A binder for this site on FliS, a flagellar secretion chaperone from an Acidobacteriota bacterium, faced a mixed chemical problem. The largely helical surface set greasy side chains beside both acidic and basic ones, and covering the former risked stripping water from the latter. The binder was a nanobody, numbered here sequentially along its chain. Every structure was a model, and every verdict on binding came from a prediction about the interface, never from a measurement.

Target sequence: MYAATYTANQYRNNSVNTSPEQLVVMCYDGMIRFLTTAETAIKEGDLQNKMKYVNKVLAIVEELQATLDFERGGEIARNLDRLYNFFSSQLMKVSLHEDLEVLEQLKNMFTELRASWAKVASEMATQGNASANLALSG

Starting nanobody: QVQLVESGGGLVQPGGSLRLSCAASGFSFNFSRMNWYRQVPGQGLEWVTSIRIFGSTSYADSVKGRFTVSRDNPKSTVSLQMNSLKPEDTGVYYCMARDLISDDDDHWGQGTQVTVSS

This is the structural model for those sequences.
Amino acid sequence: MYAATYTANQYRNNSVNTSPEQLVVMCYDGMIRFLTTAETAIKEGDLQNKMKYVNKVLAIVEELQATLDFERGGEIARNLDRLYNFFSSQLMKVSLHEDLEVLEQLKNMFTELRASWAKVASEMATQGNASANLALSG
Amino acid sequence: QVQLVESGGGLVQPGGSLRLSCAASGFSFNFSRMNWYRQVPGQGLEWVTSIRIFGSTSYADSVKGRFTVSRDNPKSTVSLQMNSLKPEDTGVYYCMARDLISDDDDHWGQGTQVTVSS
Repeated sequence: MYAATYTANQYRNNSVNTSPEQLVVMCYDGMIRFLTTAETAIKEGDLQNKMKYVNKVLAIVEELQATLDFERGGEIARNLDRLYNFFSSQLMKVSLHEDLEVLEQLKNMFTELRASWAKVASEMATQGNASANLALSG
Repeated sequence: QVQLVESGGGLVQPGGSLRLSCAASGFSFNFSRMNWYRQVPGQGLEWVTSIRIFGSTSYADSVKGRFTVSRDNPKSTVSLQMNSLKPEDTGVYYCMARDLISDDDDHWGQGTQVTVSS
């Protein structure tokens, strides 16, 4: 409750000016959180919450996959498409077999990708904000 | 407090147009997949269209080419432009939000009536 409320308020406060890159970072944050909640549900034998939170991760994967621009992205977009298919497949294994090793592997991959996107988002904001800041000040 | 308020419904002749709007507050609009559903008389609730957080859209076959969904994130609104309306488009149109990053259940509006009749 508190964590979800805090997150919703944070996103609401930033939503008007959030860059596309920051939206991706927040998607990965959500997937990591939900996958951690699903892990707890598996360990407690809570089938209903396991299914709920695995499905929440899958919904975010679908959103990210639907954003791919194959015309501009070329091979990179095709590689990401294959990676998202892999994520969906592995999430189904987590749900069906309660495979905690697969779950941990996914969390590590999401965390690494989140860090990469956060670096891109920071570099884009610094590059754009610094230039705009200098232009507006001058 | 979550609110979804639909507007723009009304009575229109076949072949006419309407524009529905849904004003949202109290949740993370930017991280919500926004949806339009309709309840047609004598039928169940039917999915009409969705617009994803990054802007891609999907449409039911029955409305493709006639309906266009759009979103305005700064204003927290989603709109549905309905052209070439047919009597079978008559129903109550509901806005629904699925917040992808929260634990919230789906959020539903109260609906707005669309009637297509001579």

## Variant 1: position 26

Changing the binder's glycine 26 to phenylalanine in CDR1 was predicted to be harmless but no help. Glycine had only grazed the target's Arg12, and the ring found no lasting partner. The starting design remained the running best.

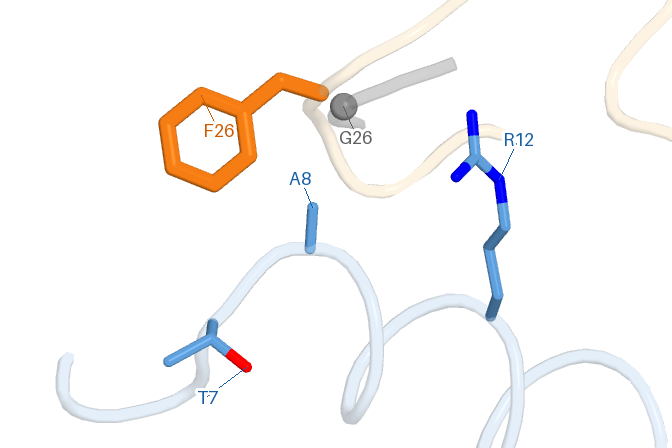
Glycine 26 to phenylalanine near target Thr7, Ala8 and Arg12, with the old side chain gray, the new one orange and target residues blue. In every panel, a dashed line is a polar contact in that particular model; the text goes by what most predictions agree on, which may be fewer bonds.

## Variant 2: positions 31 and 100

With phenylalanine 31 to tyrosine in CDR1 and leucine 100 to isoleucine in CDR3, the nanobody outperformed the start in silico. Tyr31 kept the target's Leu23 and Met26 but left Tyr11, while Ile100 added target Ile60 to the existing Glu63 contact. Elsewhere, binder Ile53 settled against Leu23 and Glu63, and binder Ile101 traded Tyr11 for Met26. Better nonpolar packing may explain the gain, though neither change could be credited alone. Both were carried forward.

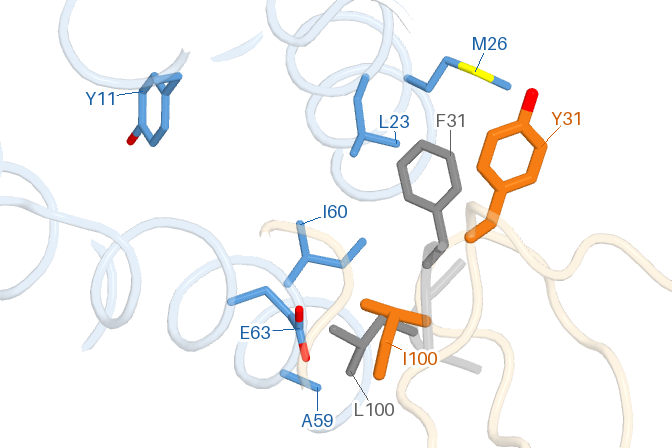
Phenylalanine 31 to tyrosine and leucine 100 to isoleucine, with target Tyr11, Leu23, Met26, Ile60 and Glu63.

## Variant 3: positions 33 and 54

Arginine 33 to tyrosine in CDR1, with phenylalanine 54 to arginine in CDR2, was strongly disfavored by the calculation. No reliable binding arrangement emerged. The binder's Arg33 had formed salt bridges with target Glu62 and Glu63, and Phe54 had lain against target Leu23, Val24, Cys27, Leu64 and Thr67. Losing the ion pairs, bringing charge to a greasy patch, or both could have been responsible.

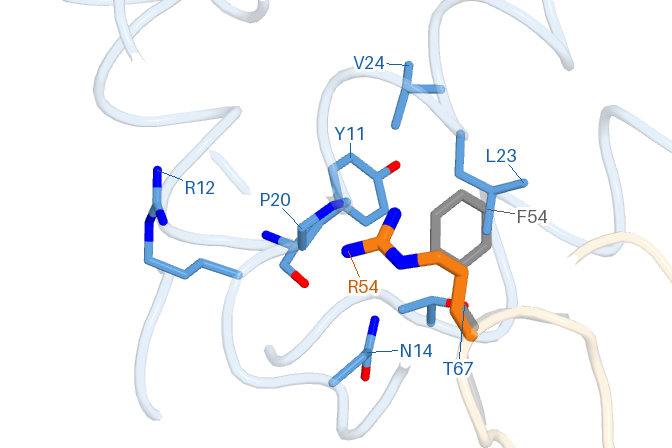
Phenylalanine 54 to arginine, overlaid on the earlier design's pose, with target Pro20, Leu23, Val24 and Thr67.

## Variant 4: position 103

Aspartate 103 to asparagine in CDR3 left predicted binding about level. The amide gave up salt bridges to the target's Lys52 and Lys56 but still lay against Tyr53 and hydrogen-bonded to it. The charge seemed dispensable, and the running best stood.

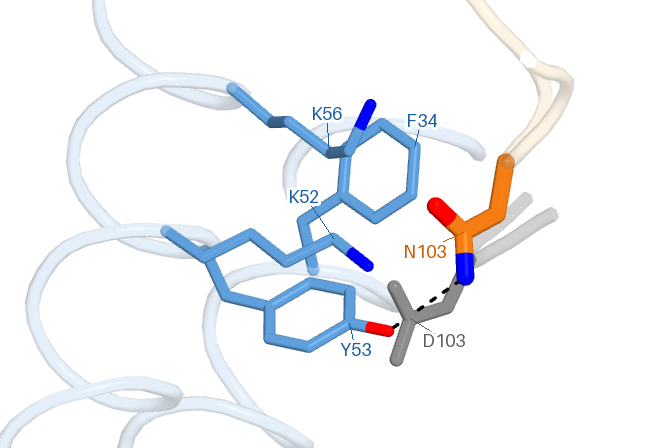
Aspartate 103 to asparagine, with target Lys52, Tyr53 and Lys56.

## Variant 5: positions 31 and 54

The calculation was indifferent to tyrosine 31 to histidine combined with phenylalanine 54 to leucine. His31 held only the target's Met26. Leu54 kept Leu23 and Thr67 and reached Pro20, while losing Val24, Cys27 and Leu64. A smaller hydrophobe apparently sufficed in this pairing, but neither change was retained.

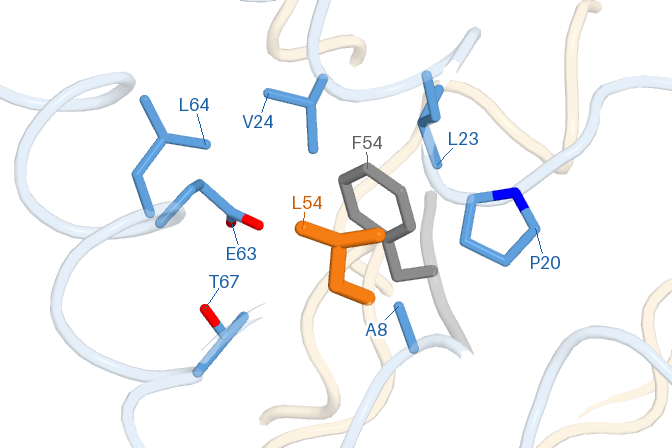
Phenylalanine 54 to leucine, with target Pro20, Leu23, Val24, Leu64 and Thr67.

## Variant 6: positions 52 and 56

In CDR2, arginine 52 to glycine plus serine 56 to asparagine was predicted to be neutral. Arg52 had stretched across the target's Glu62, Glu63 and Ala66, forming a salt bridge with Glu62; glycine merely brushed Glu63. Asn56 rested on Ala66, and binder Tyr31 gained a hydrogen bond to target Thr18. Either these compensated or the arginine had contributed little. The pair was set aside.

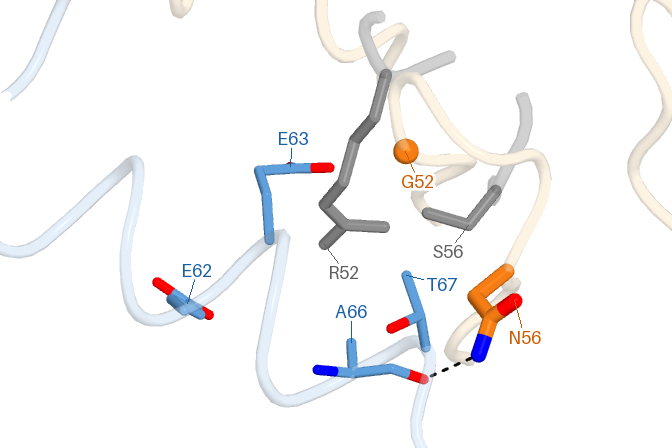
Arginine 52 to glycine and serine 56 to asparagine, with target Glu62, Glu63, Ala66 and Thr67.

## Variant 7: position 56

Serine 56 to leucine neither outperformed nor underperformed the running best in silico. Leucine leaned on the target's Ala66, which serine had only skimmed. Binder Arg52 meanwhile left Ala66 and paired with Glu63, so contacts may simply have been exchanged. Serine stayed.

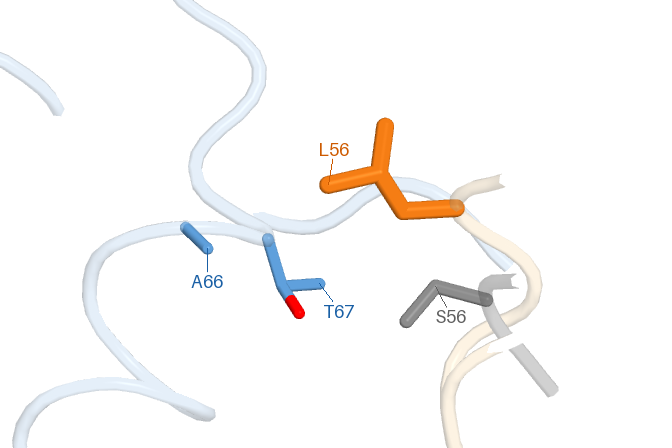
Serine 56 to leucine, with target Ala66 and Thr67.

## Variant 8: position 103

Aspartate 103 to histidine was predicted to diminish binding. The ring kept the hydrogen bond to target Tyr53 and reached Phe34, but lost both lysine salt bridges. Since asparagine had shed those without penalty, bulk was the likelier problem.

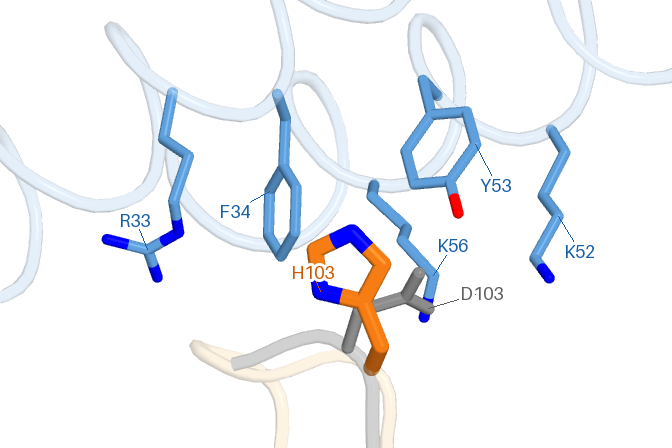
Aspartate 103 to histidine, with target Phe34, Lys52, Tyr53 and Lys56.

## Variant 9: position 101

Trimming isoleucine 101 to alanine in CDR3 underperformed in silico. The backbone hydrogen bond to the target's Arg33 survived, but packing against Met26 and Cys27 vanished, and binder Ile53 lost its packing against Leu23 and Glu63. The isoleucine probably both covered nonpolar surface and helped seat the neighboring loop.

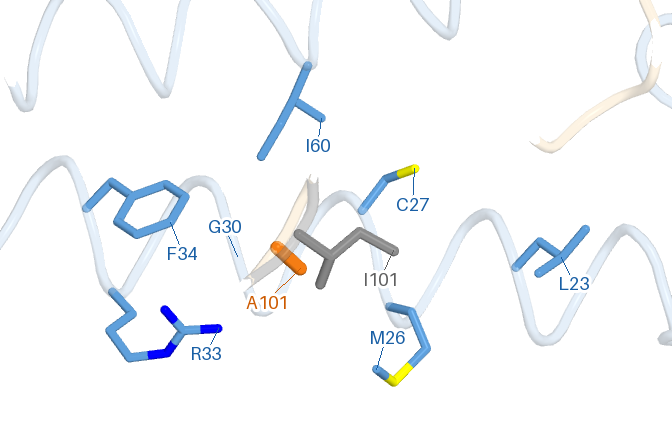
Isoleucine 101 to alanine, with target Met26, Cys27 and Arg33.

## Variant 10: positions 52 and 54

The calculation disfavored arginine 52 to lysine together with phenylalanine 54 to serine. Lys52 covered the same target residues as arginine, without the Glu62 salt bridge. Ser54 retained only Thr67. Because the earlier variant with Gly52 had held level, uncovering the greasy patch seemed the more plausible cause, although neither change was tested alone.

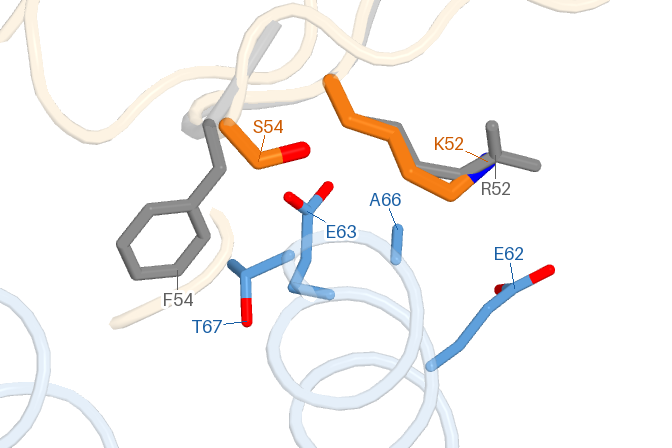
Phenylalanine 54 to serine and arginine 52 to lysine, with the old binder overlaid on the new pose beside target Glu62, Glu63, Ala66 and Thr67.

## Variant 11: positions 56 and 101

Combining serine 56 to leucine with isoleucine 101 to alanine was predicted to be very harmful. The binder shifted: Ala101 met target Phe34 instead of Met26, Cys27 and Arg33, Leu56 scarcely reached Ala66, and binder Tyr31 and Ile53 both left Leu23. Alanine had already been costly alone, and the otherwise harmless leucine may have compounded the damage.

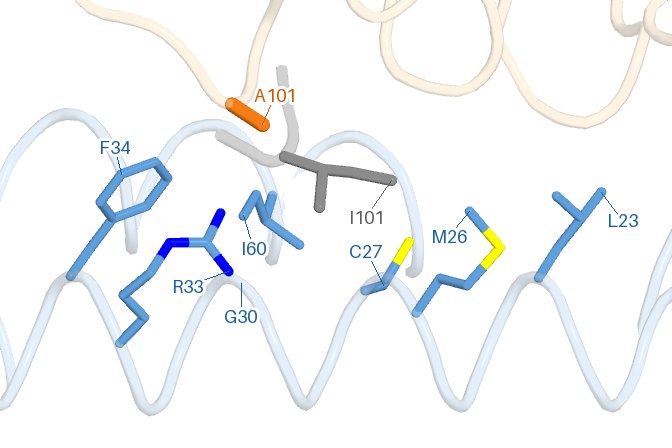
Isoleucine 101 to alanine, with target Leu23, Met26, Cys27, Arg33 and Phe34.

## Variant 12: positions 31 and 103

Tyrosine 31 to glutamate with aspartate 103 to serine made little computed difference. Glu31 kept target Met26 but lost Leu23. Ser103 exchanged the aspartate's contacts for a backbone hydrogen bond to target Lys56, while binder Asp99 also bonded to Lys56 and Asp104 paired with Lys52. These acidic neighbors seemed able to stand in, and the running best was unchanged.

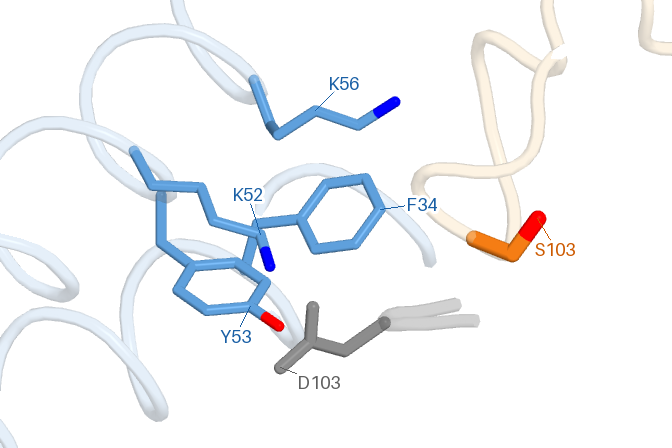
Aspartate 103 to serine, with target Lys52, Tyr53 and Lys56.

## Variant 13: positions 53 and 100

Isoleucine 53 to leucine in CDR2, with isoleucine 100 to leucine, was predicted to be harmless. Leu53 stopped packing against target Glu63 but preserved its backbone hydrogen bond there and its Leu23 contact. Leu100 kept Glu63 and lost Ile60. Exact branching appeared to matter little, and both isoleucines stayed.

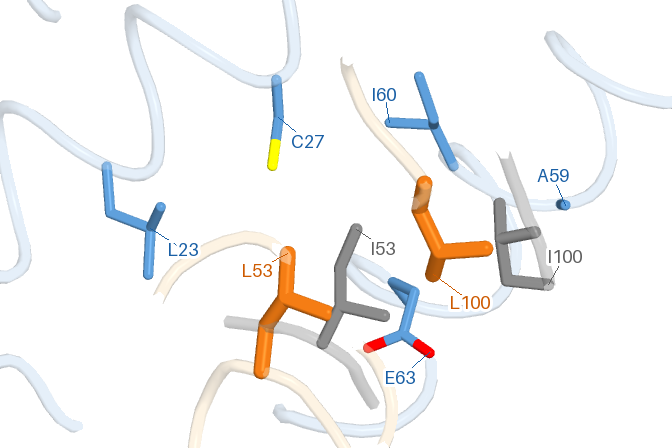
Isoleucine 53 to leucine and isoleucine 100 to leucine, with target Leu23, Ile60 and Glu63.

## Variant 14: positions 52 and 54

Arginine 52 to valine alongside phenylalanine 54 to tryptophan underperformed badly in silico. Val52 touched only target Glu63, whereas Trp54 kept all of phenylalanine's partners and added Glu63. Salt bridges from binder Arg33 to Glu62 and from Asp103 to Lys56 disappeared. The larger ring may have disturbed the fit, but the contacts did not fully explain so large a drop.

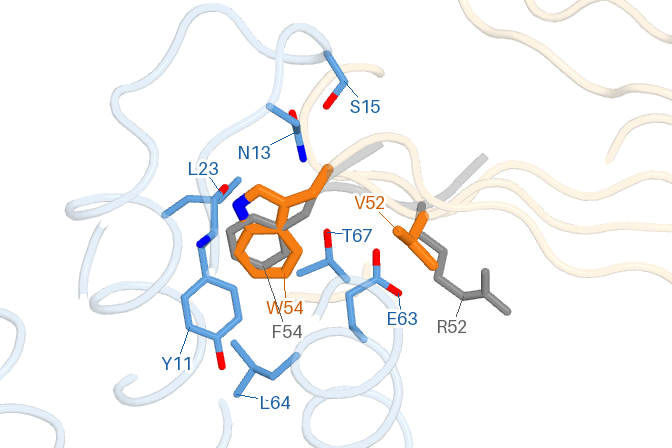
Phenylalanine 54 to tryptophan and arginine 52 to valine, with target Leu23, Glu63, Leu64 and Thr67.

## Variant 15: position 103

Aspartate 103 to glutamine was disfavored by the calculation. Like histidine, glutamine held target Tyr53, reached Phe34 and lacked the lysine salt bridges. It is just one methylene longer than the tolerated asparagine, which suggested a preference for short side chains.

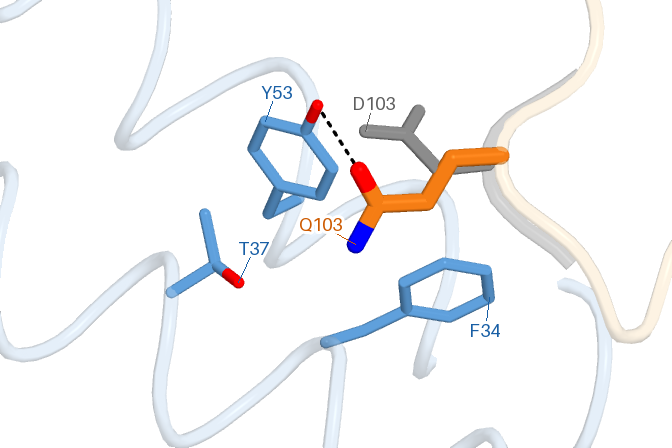
Aspartate 103 to glutamine, with the old binder overlaid on the new pose beside target Phe34, Thr37 and Tyr53.

## Variant 16: position 52

Arginine 52 to phenylalanine was predicted to boost binding. The ring gave up the salt bridge yet still covered the target's Glu62, Glu63 and Ala66. Binder Tyr31 gained a hydrogen bond to Thr18, and Ser56 gained one to the Ala66 backbone. Glutamates have nonpolar stems, and a flat, rigid ring may have suited these better than a flexible cation. This variant became the running best.

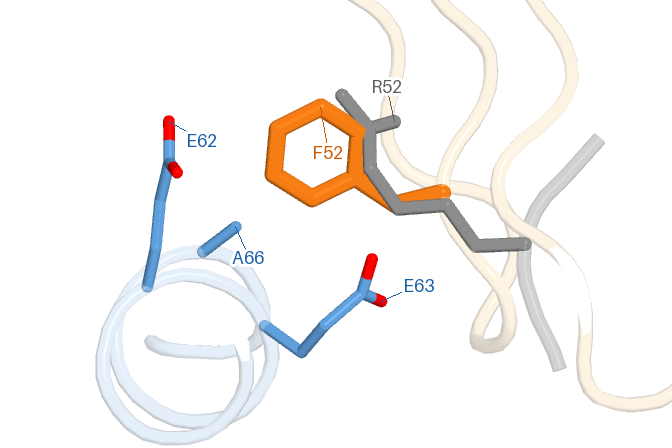
Arginine 52 to phenylalanine, with target Glu62, Glu63 and Ala66.

## Variant 17: position 30

In CDR1, asparagine 30 to lysine had no clear effect in silico. Asparagine had hovered near the target's Ser15 and Val16; lysine lay against Ser15 and hydrogen-bonded to its backbone. Such a bond may do little more than replace one to water, and the change was not kept.

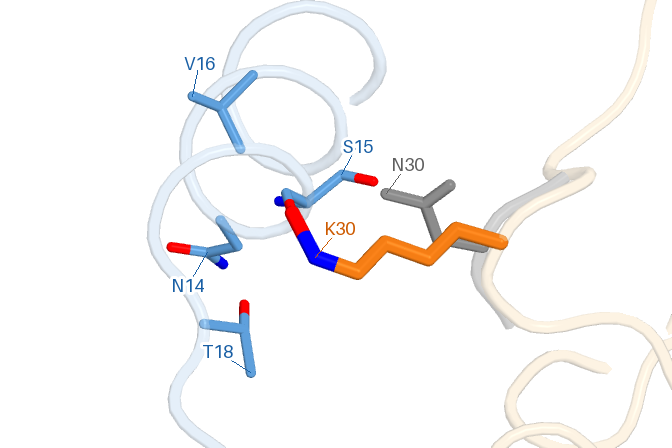
Asparagine 30 to lysine, with target Asn14, Ser15, Val16 and Thr18.

## Variant 18: positions 52 and 99

Phenylalanine 52 to tyrosine, with aspartate 99 to glycine in CDR3, roughly matched the running best in the calculation. Tyr52 preserved the ring's packing and added a hydrogen bond to target Glu62. Gly99 bonded through its backbone to target Lys56, which aspartate had barely reached, but binder Ser56 lost its packing on Ala66. The extra polar contacts brought no net predicted gain, so neither change was adopted.

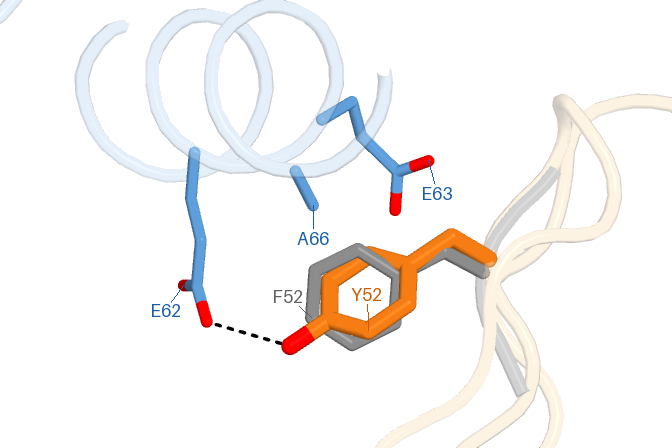
Phenylalanine 52 to tyrosine, with target Glu62, Glu63 and Ala66.

## The overall best

Variant 16, carrying Tyr31, Phe52 and Ile100, was the best design. It far outperformed the start in silico, and its interface was modelled with confidence.

Final nanobody: QVQLVESGGGLVQPGGSLRLSCAASGFSFNYSRMNWYRQVPGQGLEWVTSIFIFGSTSYADSVKGRFTVSRDNPKSTVSLQMNSLKPEDTGVYYCMARDIISDDDDHWGQGTQVTVSS

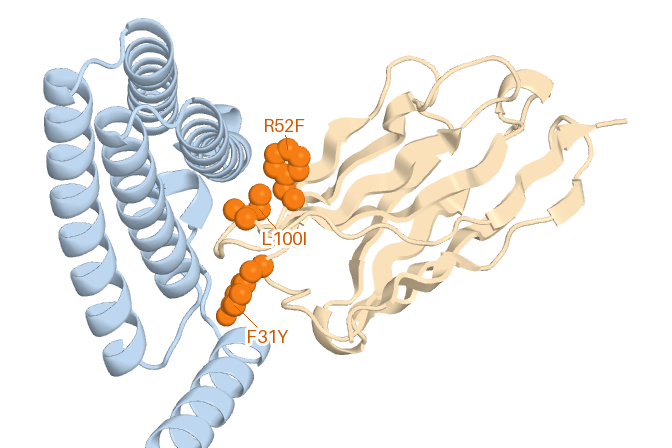
The whole final complex, with the target pale blue, the binder pale orange and side chains that differ from the start as orange spheres.

## What this target wanted

The predictions favored a nonpolar center: a substantial hydrophobe at binder position 101 against the target's Met26 and Cys27, phenylalanine or perhaps leucine at 54 on the patch around Leu23, and aliphatic side chains at 53 and 100. Tyr31 covered Leu23 and Met26, though variants replacing it held level. Over the target's Glu62, Glu63 and Ala66, an aromatic ring at 52 was preferred to arginine, while binder Arg33, never changed alone, supplied the salt bridges. Position 103, beside target Tyr53, suited a short polar residue, charged or not.

The calculations argued against shrinking 101 to alanine or enlarging 103 to histidine or glutamine. Arginine, serine and tryptophan at 54 also looked best avoided, although each came with a second change. Larger side chains at 26, 30 and 56 offered no predicted benefit.